The target is a glutaredoxin domain-containing protein from Lachnospiraceae.

Target sequence: MNPAKPEVAEVFMNQELKLLTTFHCSKCKQVKKELMDAGISYVECPADEKSGIELVVKYRVMTAPALFIPESEESYRYITDFSEILKYIHENA

Starting nanobody, numbered sequentially along the chain: QVQLVESGGGLAQAGGSLRLSCAASGRISSNYAIAWFRQPPGKEREFVAAGNSITGRTYYADSVKGRFTISRDNAKNTVYLQMNSLKPEDTAVYYCAAIMFDEEDDIIIRIYWGQGTQVTVSS

A model of the two together, with the target as the first chain:
Amino acid sequence: MNPAKPEVAEVFMNQELKLLTTFHCSKCKQVKKELMDAGISYVECPADEKSGIELVVKYRVMTAPALFIPESEESYRYITDFSEILKYIHENA
Amino acid sequence: QVQLVESGGGLAQAGGSLRLSCAASGRISSNYAIAWFRQPPGKEREFVAAGNSITGRTYYADSVKGRFTISRDNAKNTVYLQMNSLKPEDTAVYYCAAIMFDEEDDIIIRIYWGQGTQVTVSS
């Protein structure tokens, strides 16, 4: 009897944070600085580019900055409140 | 506020071409993106292509890159999706979306959707 193929043993998504940003966004600049100062890896996803457009549509997030935190292989939870984003960064620095 | 009207859908043979249009009217900000999404039968809506109003940069899903081209006519406030080398897998309802940005504090992102236009590609 041939055993079933491994279904999930191969590749997991890179589980880096994602930051939704917009074109003129001073708070986005501050969050990026805070993430870099804390040494926290993230991927910037501008809302006018493919990566950000996909986040906006999938999660229906209508503000920037928004911090997307990996929850599973295929999903993110998110924080849209600026002070809560900074709190998250500081707690995980 | 902003209305989007899609046109150009219909039936095509595999290998053929169609050109979709997305005409925008109403209050359109200077900084926005127009994106095309599609929903194949029985599947979730997926990204197809996008263009940025300021930079002119374009983005494509891997499945359509090299076959589809997004362009715009600023005088008509219209974005086009030229679809060449069509495949049966391209069969879907195609939607355009305008992603617009309020430039006040705590940037607000607004999405406006068109009604969708059916594209059917037969073999």
């Amino acid at each position: 009897m041939n055993p079933a193929k491994p279904e999930v043993a191969e590749v997991f998504m890179n589980q880096e944070l994602k930051l939704l940003t917009t074109f003129h966004c001073s708070k986005c600049k501050q969050v990026k600085k805070e993430l870099m100062d804390a040494g926290i890896s993230y991927v910037e996803c501008p809302a006018d580019e493919k990566s950000g457009i996909e986040l906006v549509v999938k999660y229906r997030v209508m503000t920037a900055p928004a911090l997307f935190i990996p929850e599973s292989e295929e999903s993110y939870r998110y924080i849209t409140d600026f002070s809560e984003i900074l709190k998250y960064i500081h707690e995980n620095a | 506020q902003v209305q989007l009207v899609e046109s150009g859908g219909g039936l095509a043979q595999a290998g053929g071409s169609l050109r979709l249009s997305c005409a925008a009217s109403g209050r359109i900000s200077s900084n926005y993106a127009i994106a095309w999404f599609r929903q194949p039968p029985g599947k979730e809506r997926e990204f197809v292509a996008a263009g940025n109003s300021i930079t002119g940069r374009t983005y494509y899903a891997d499945s359509v890159k090299g076959r589809f081209t997004i362009s715009r006519d600023n005088a008509k406030n219209t974005v086009y999706l030229q679809m060449n080398s069509l495949k049966p897998e391209d069969t879907a309802v195609y939607y355009c979306a305008a992603i617009m940005f309020d430039e006040e504090d705590d940037i607000i992102i607004r999405i406006y959707w068109g009604q969708g236009t059916q594209v059917t590609v037969s073999s």

Every structure and binding outcome here is a computational prediction, not a measurement.

Round 1. If the binder takes on Asn31 to Ser and Ala33 to Tyr, its engagement with the target will likely be impaired. In CDR1, Ser31 meets target Phe23 and Tyr33 reaches target Ile53 as well as Asp48, while binder Asn52 stops resting against that aspartate. The added contacts bring no net benefit, and the starting design stays the parent.

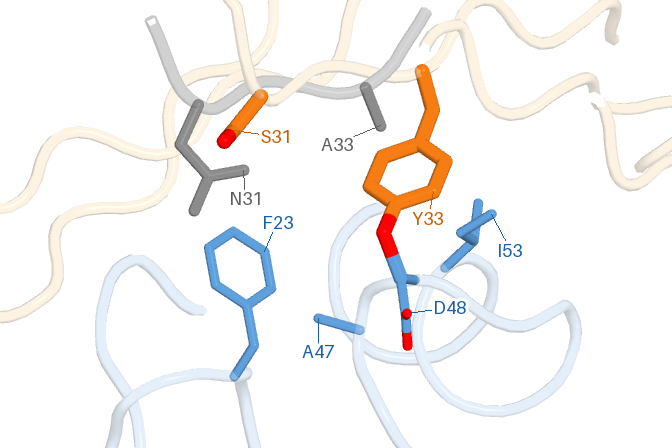
Ala33 to Tyr and Asn31 to Ser, old side chains gray and new ones orange, with target Phe23, Asp48 and Ile53 in blue. Only one of the repeated predictions is pictured each time, with dashes for its possible hydrogen bonds; the text follows the consensus of the predictions, so the two can differ.

Round 2. The variant with Asn31 to Lys and Asn52 to His is modelled as a compromised binder. Lys31 touches target Phe23, and His52 in CDR2 keeps the hydrogen bond to target Asp48. Binder Ala33 loses its Asp48 contact, which is only a thin explanation.

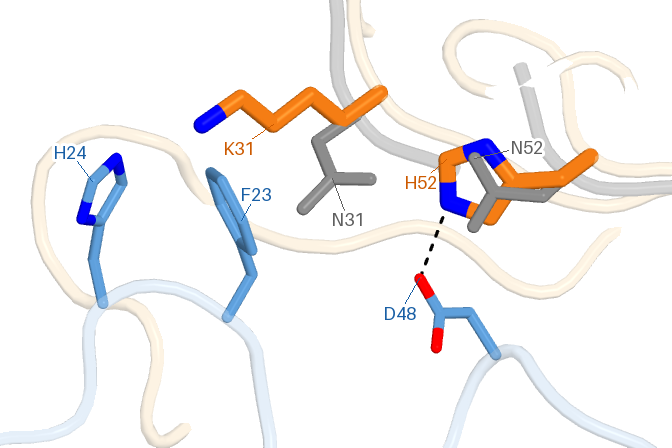
Asn52 to His and Asn31 to Lys, beside target Phe23, His24 and Asp48.

Round 3. With Ala50 to Leu and Phe101 to Tyr, the nanobody is predicted to bind worse. Leu50 in CDR2 fills out against target Glu49 and Ile53. In CDR3, Tyr101 hydrogen-bonds to the backbone of target Ala47 but gives up the phenylalanine's contact with Thr22. Either swap could be responsible.

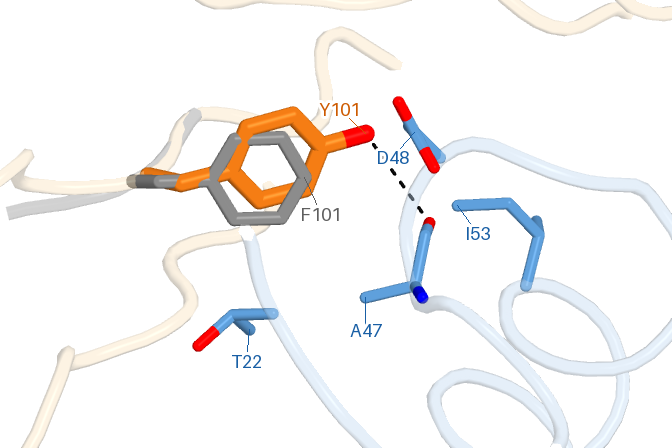
Phe101 to Tyr, with target Thr22, Ala47, Asp48 and Ile53.

Round 4. Status of Asn31 to Gly with Ile111 to Tyr: predicted affinity diminished versus the parent. Gly31 loses what were only faint contacts. In CDR3, Tyr111 keeps target Val56 but not Met62, so isoleucine may fit this nonpolar pair better than a broad ring does.

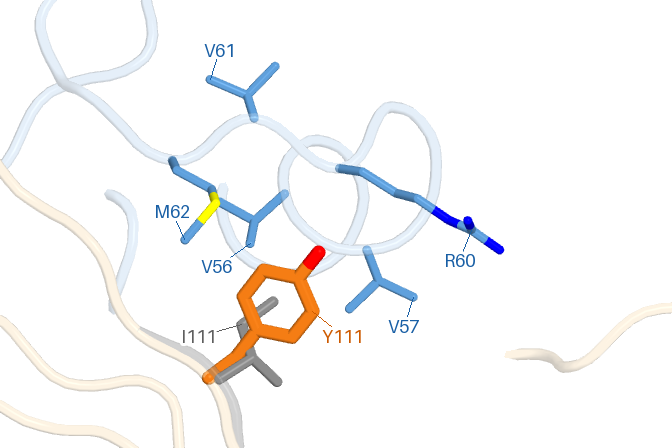
Ile111 to Tyr, near target Val56, Val57 and Met62.

Round 5. Taking on Ile99 to Trp and Ile107 to Tyr will likely impair engagement severely. Both CDR3 residues add contacts: Trp99 extends from target Ile53 to Val56 and Val57, and Tyr107 hydrogen-bonds to the backbone of target His24. Binder Phe47 loses target Glu54, but the contacts do not explain so large a drop.

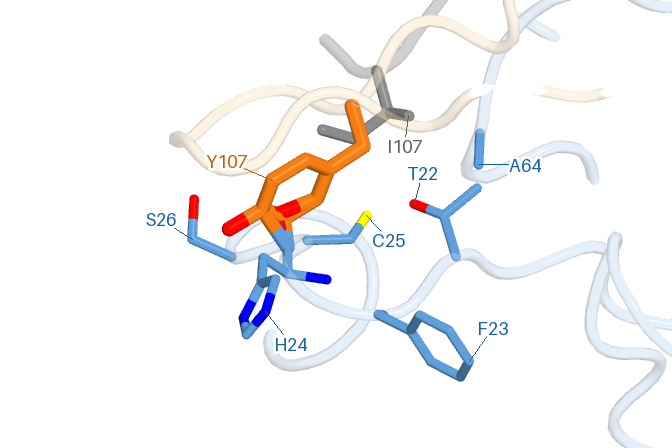
Ile107 to Tyr, among target Thr22, His24, Cys25 and Ala64.

Round 6. The variant with Ile107 to Ser and Ile109 to Asp is computed to be a badly compromised binder. In the parent, these isoleucines cover target residues including Cys25, Val56 and Met62, and their backbones pair with target Ala64 and Met62. Neither replacement holds any lasting contact. A charge at 109 probably suits this nonpolar surface poorly.

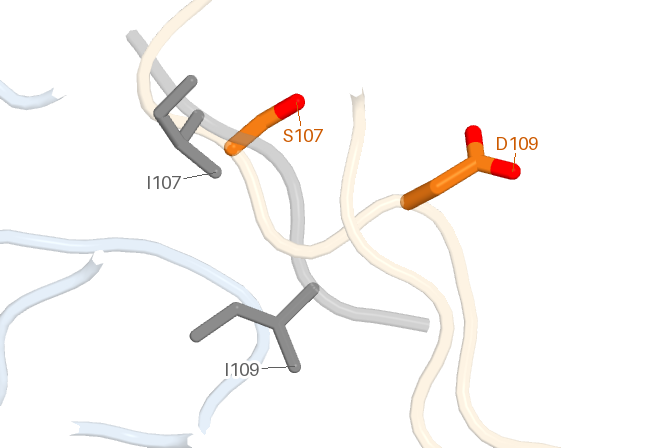
Ile109 to Asp and Ile107 to Ser, with the old binder overlaid on the new pose and no target residue near enough to draw.

Round 7. If Phe101 to Arg and Ile108 to Tyr are made, binding is expected to be worse. Arg101 trades the ring's contacts with target Thr22, Ala47 and Asp48 for a hydrogen bond to the Phe23 backbone. Tyr108 settles against target Thr63, which the isoleucine only grazes, apparently without compensating.

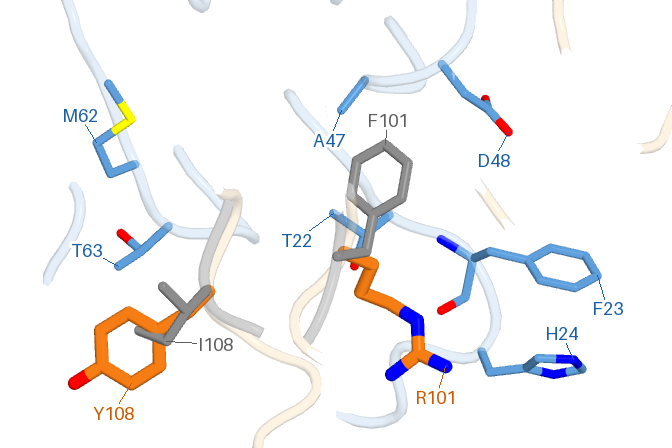
Phe101 to Arg and Ile108 to Tyr, with target Thr22, Phe23, Asp48 and Thr63.

Round 8. Status of Ala33 to Val with Ile107 to Thr: predicted affinity greatly improved over the parent. Val33 adds target Ile53 to its Asp48 contact. Thr107 leaves target Thr22 and His24, keeps Cys25 and the backbone pairing with Ala64, and gains a backbone hydrogen bond to Thr63. Binder Asp106 now hydrogen-bonds to target Thr22 and the Phe23 backbone, perhaps because its smaller neighbour makes room. The credit cannot be divided, and both swaps carry forward in the new parent.

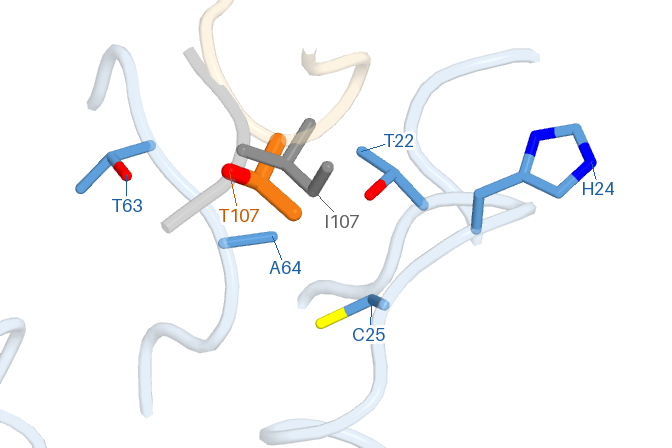
Ile107 to Thr, among target Thr22, His24, Cys25, Thr63 and Ala64.

Round 9. If the binder takes on Asp106 to Thr and Ile109 to Gln, engagement will likely be greatly impaired. Thr106 loses the aspartate's hydrogen bonds to the target loop from Thr22 to His24, and Gln109 merely brushes target Met62. Binder Thr107 also loses its backbone hydrogen bonds, suggesting that this stretch of CDR3 comes unseated.

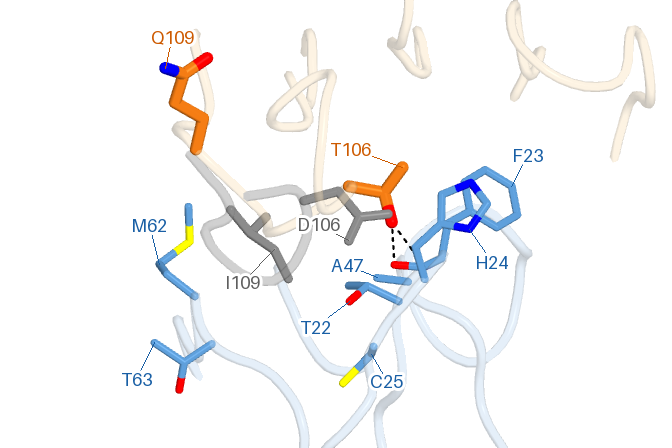
Asp106 to Thr and Ile109 to Gln, with target Thr22, His24 and Met62.

Round 10. The variant with Ile99 to Phe and Thr107 to Asp is modelled as a weaker binder. Phe99 spreads onto target Val56 and Val57, while binder Ile109 loses the former and Ile111 the latter, so the ring may simply displace its neighbours. Asp107 retains only the backbone pairing with target Ala64.

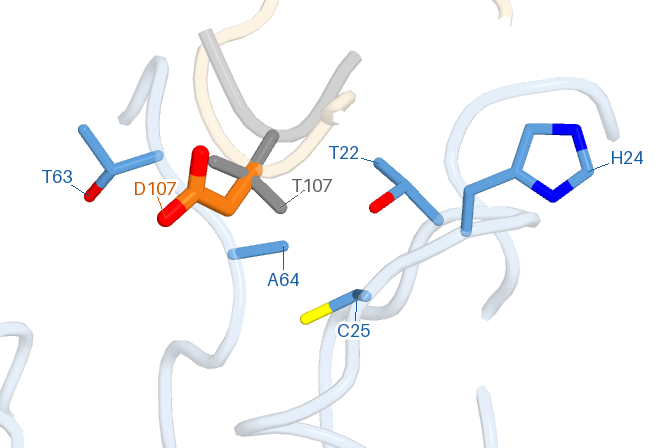
Thr107 to Asp, near target Cys25, Thr63 and Ala64.

Round 11. With Tyr59 to Trp and Phe101 to Leu, the nanobody is predicted to bind worse. Trp59 in CDR2 still lies against target Glu49 and Lys50, but Leu101 loses target Ala47 and Asp48. Binder framework residue Phe47 also leaves the target helix at Lys50, Ile53 and Glu54. Either loss could matter.

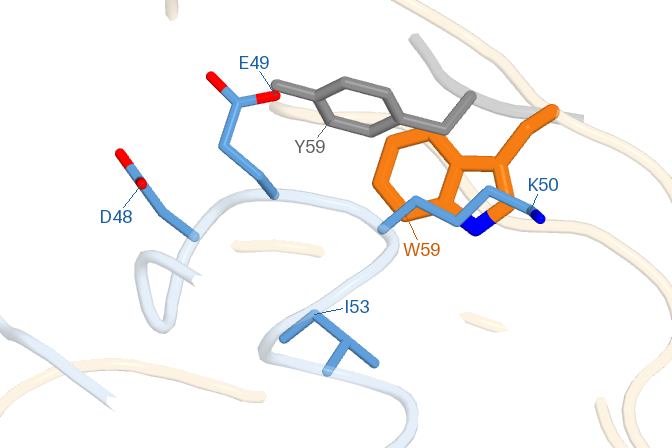
Tyr59 to Trp, beside target Glu49, Lys50 and Ile53.

Round 12. Status of Tyr59 to Phe with Ile109 to Leu: predicted affinity about the same as the parent's. Phe59 keeps target Glu49 and Lys50, so the hydroxyl appears dispensable. Leu109 lets go of target Thr22 and Thr63 but preserves Val56, Met62 and the backbone pairing, plausibly the core of this position's job. Neither swap is carried forward.

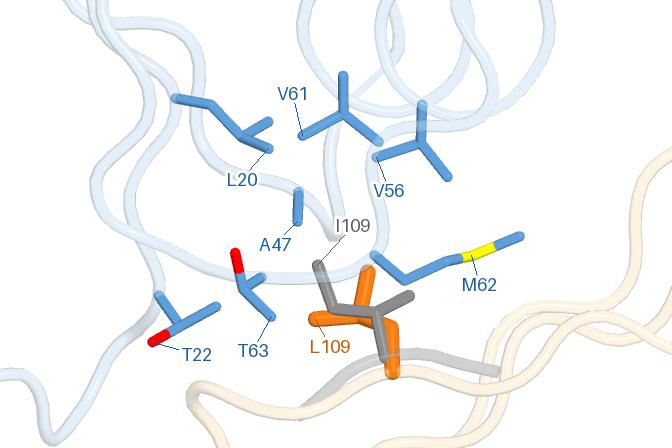
Ile109 to Leu, among target Thr22, Val56, Met62 and Thr63.

Round 13. Taking on Asn52 to His and Ile99 to Tyr will likely impair engagement. His52 hydrogen-bonds to the side chain of target Asp48 but no longer to its backbone. Tyr99 gains target Ala47 and Val56, yet binder Thr107, Ile109 and Ile111 all shed contacts. A ring at 99 may again be costing contacts elsewhere.

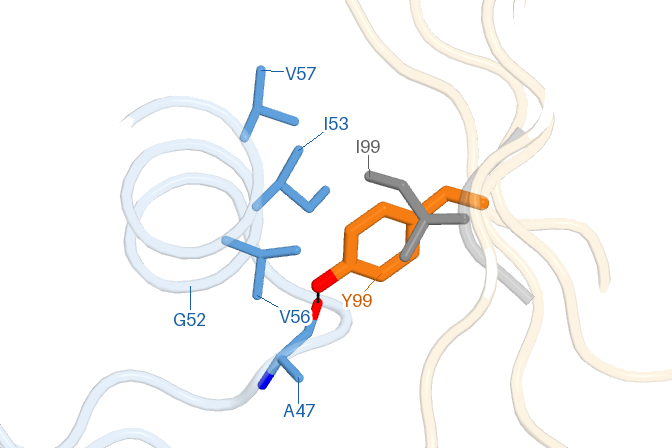
Ile99 to Tyr, with target Ala47, Ile53 and Val56.

Round 14. The variant with Tyr59 to Leu and Ile109 to Ala is computed to be a much poorer binder. Leu59 loses target Lys50. Ala109 keeps its backbone hydrogen bond to target Met62 but none of the isoleucine's side-chain contacts, which suggests that backbone pairing needs nonpolar bulk beside it.

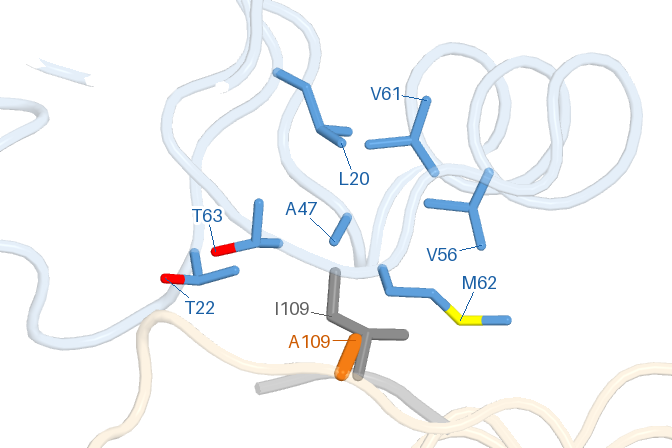
Ile109 to Ala, facing target Thr22, Val56, Met62 and Thr63.

Round 15. If Phe101 to Ile and Ile109 to Tyr are made, binding is expected to be far worse. Ile101 scarcely reaches the target. Tyr109 keeps target Val56 and Met62 and hydrogen-bonds to the Thr21 backbone, but binder Asp106 loses hydrogen bonds along target Thr22 to His24. Removing one ring or accommodating the other may shift CDR3.

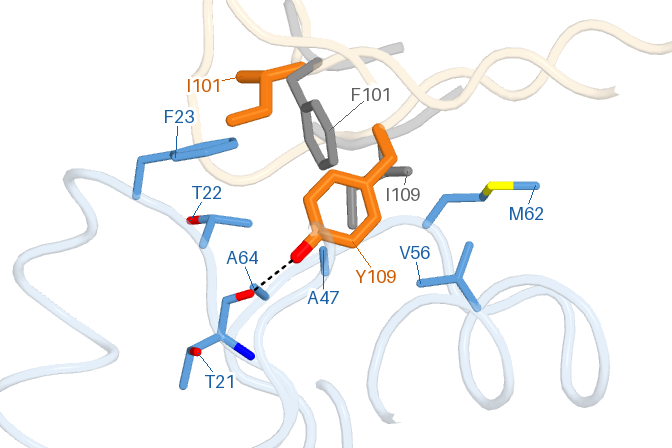
Ile109 to Tyr and Phe101 to Ile, with target Thr21, Thr22, Val56 and Met62.

Round 16. Status of Asn52 to Ser with Ile54 to Arg: predicted affinity improved over the parent. Where Ile54 in CDR2 has no stable contact, Arg54 forms a salt bridge with target Asp48 and leans on Phe23. Ser52 keeps a hydrogen bond to the same aspartate. Charge pairing is a plausible cause, though neither swap is tested alone. Both enter the new parent.

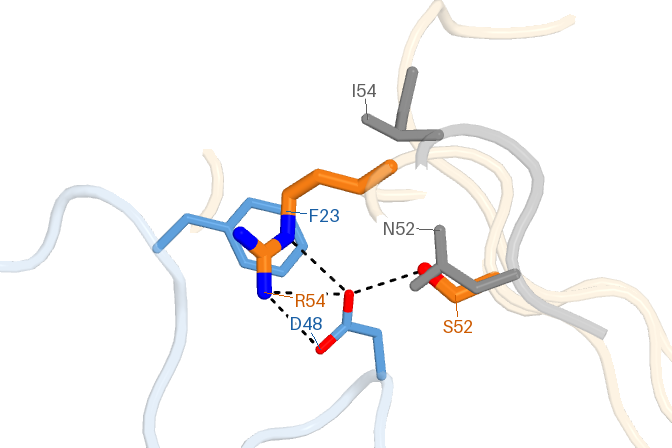
Asn52 to Ser and Ile54 to Arg, beside target Phe23 and Asp48.

Round 17. If the binder takes on Val33 to Leu and Asp106 to Tyr, engagement will likely be severely impaired. Leu33 touches the same target residues as valine, but binder Ser52 loses target Asp48. Tyr106 stays against target Phe23 and His24 without the aspartate's side-chain hydrogen bonds. These polar losses probably contribute, and the parent stands.

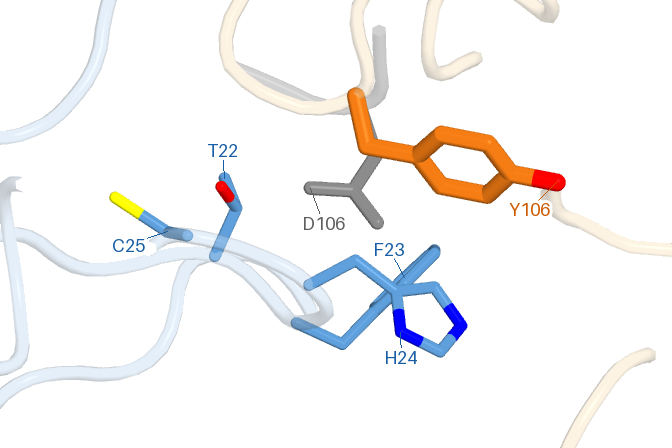
Asp106 to Tyr, with target Thr22, Phe23, His24 and Cys25.

The best design overall comes from round 16 and is predicted to bind far better than the start, with a confidently modelled interface. It carries Ala33 to Val, Asn52 to Ser, Ile54 to Arg and Ile107 to Thr.

Final sequence: QVQLVESGGGLAQAGGSLRLSCAASGRISSNYVIAWFRQPPGKEREFVAAGSSRTGRTYYADSVKGRFTISRDNAKNTVYLQMNSLKPEDTAVYYCAAIMFDEEDDTIIRIYWGQGTQVTVSS

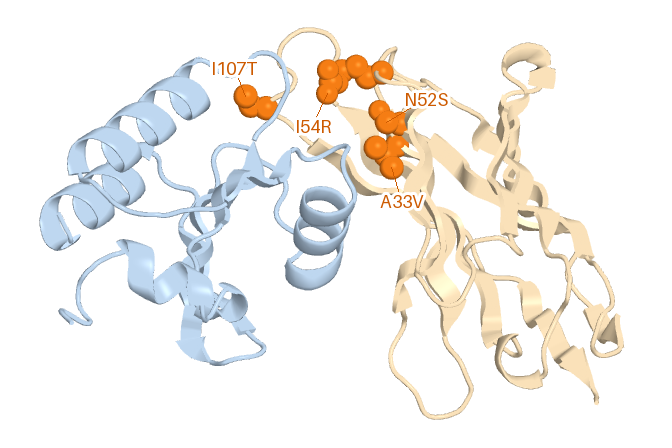
The final complex, target pale blue and binder pale orange, with side chains that differ from the start as orange spheres.

Since the swaps come in pairs, preferences at single positions are inferences. The predictions favor a CDR3 whose backbone at 107 and 109 pairs with target Ala64 and Met62. They favor a compact threonine at 107, isoleucine or leucine at 109 against target Val56 and Met62, and aspartate at 106 to hydrogen-bond with target Thr22 and His24. Binder Ile99 and Ile111 cover the nonpolar patch of target Ile53, Val56 and Met62, while binder Phe101 spans the target loops bearing Thr22 and Asp48.

Around target Asp48, the predictions favor valine at binder position 33, a small hydrogen-bonding residue at 52 and arginine at 54. Tyrosine or phenylalanine at 59 suits target Glu49 and Lys50. Binder framework residues Phe37, Phe47 and Trp113 rest on the target helix, although no round varies them. The changes to avoid are aromatic rings at 99, 107 or 111, polar, tiny or aromatic side chains at 109, histidine at 52, and the loss of Phe101 or Asp106. Larger side chains often add contacts here while the predicted binding gets worse.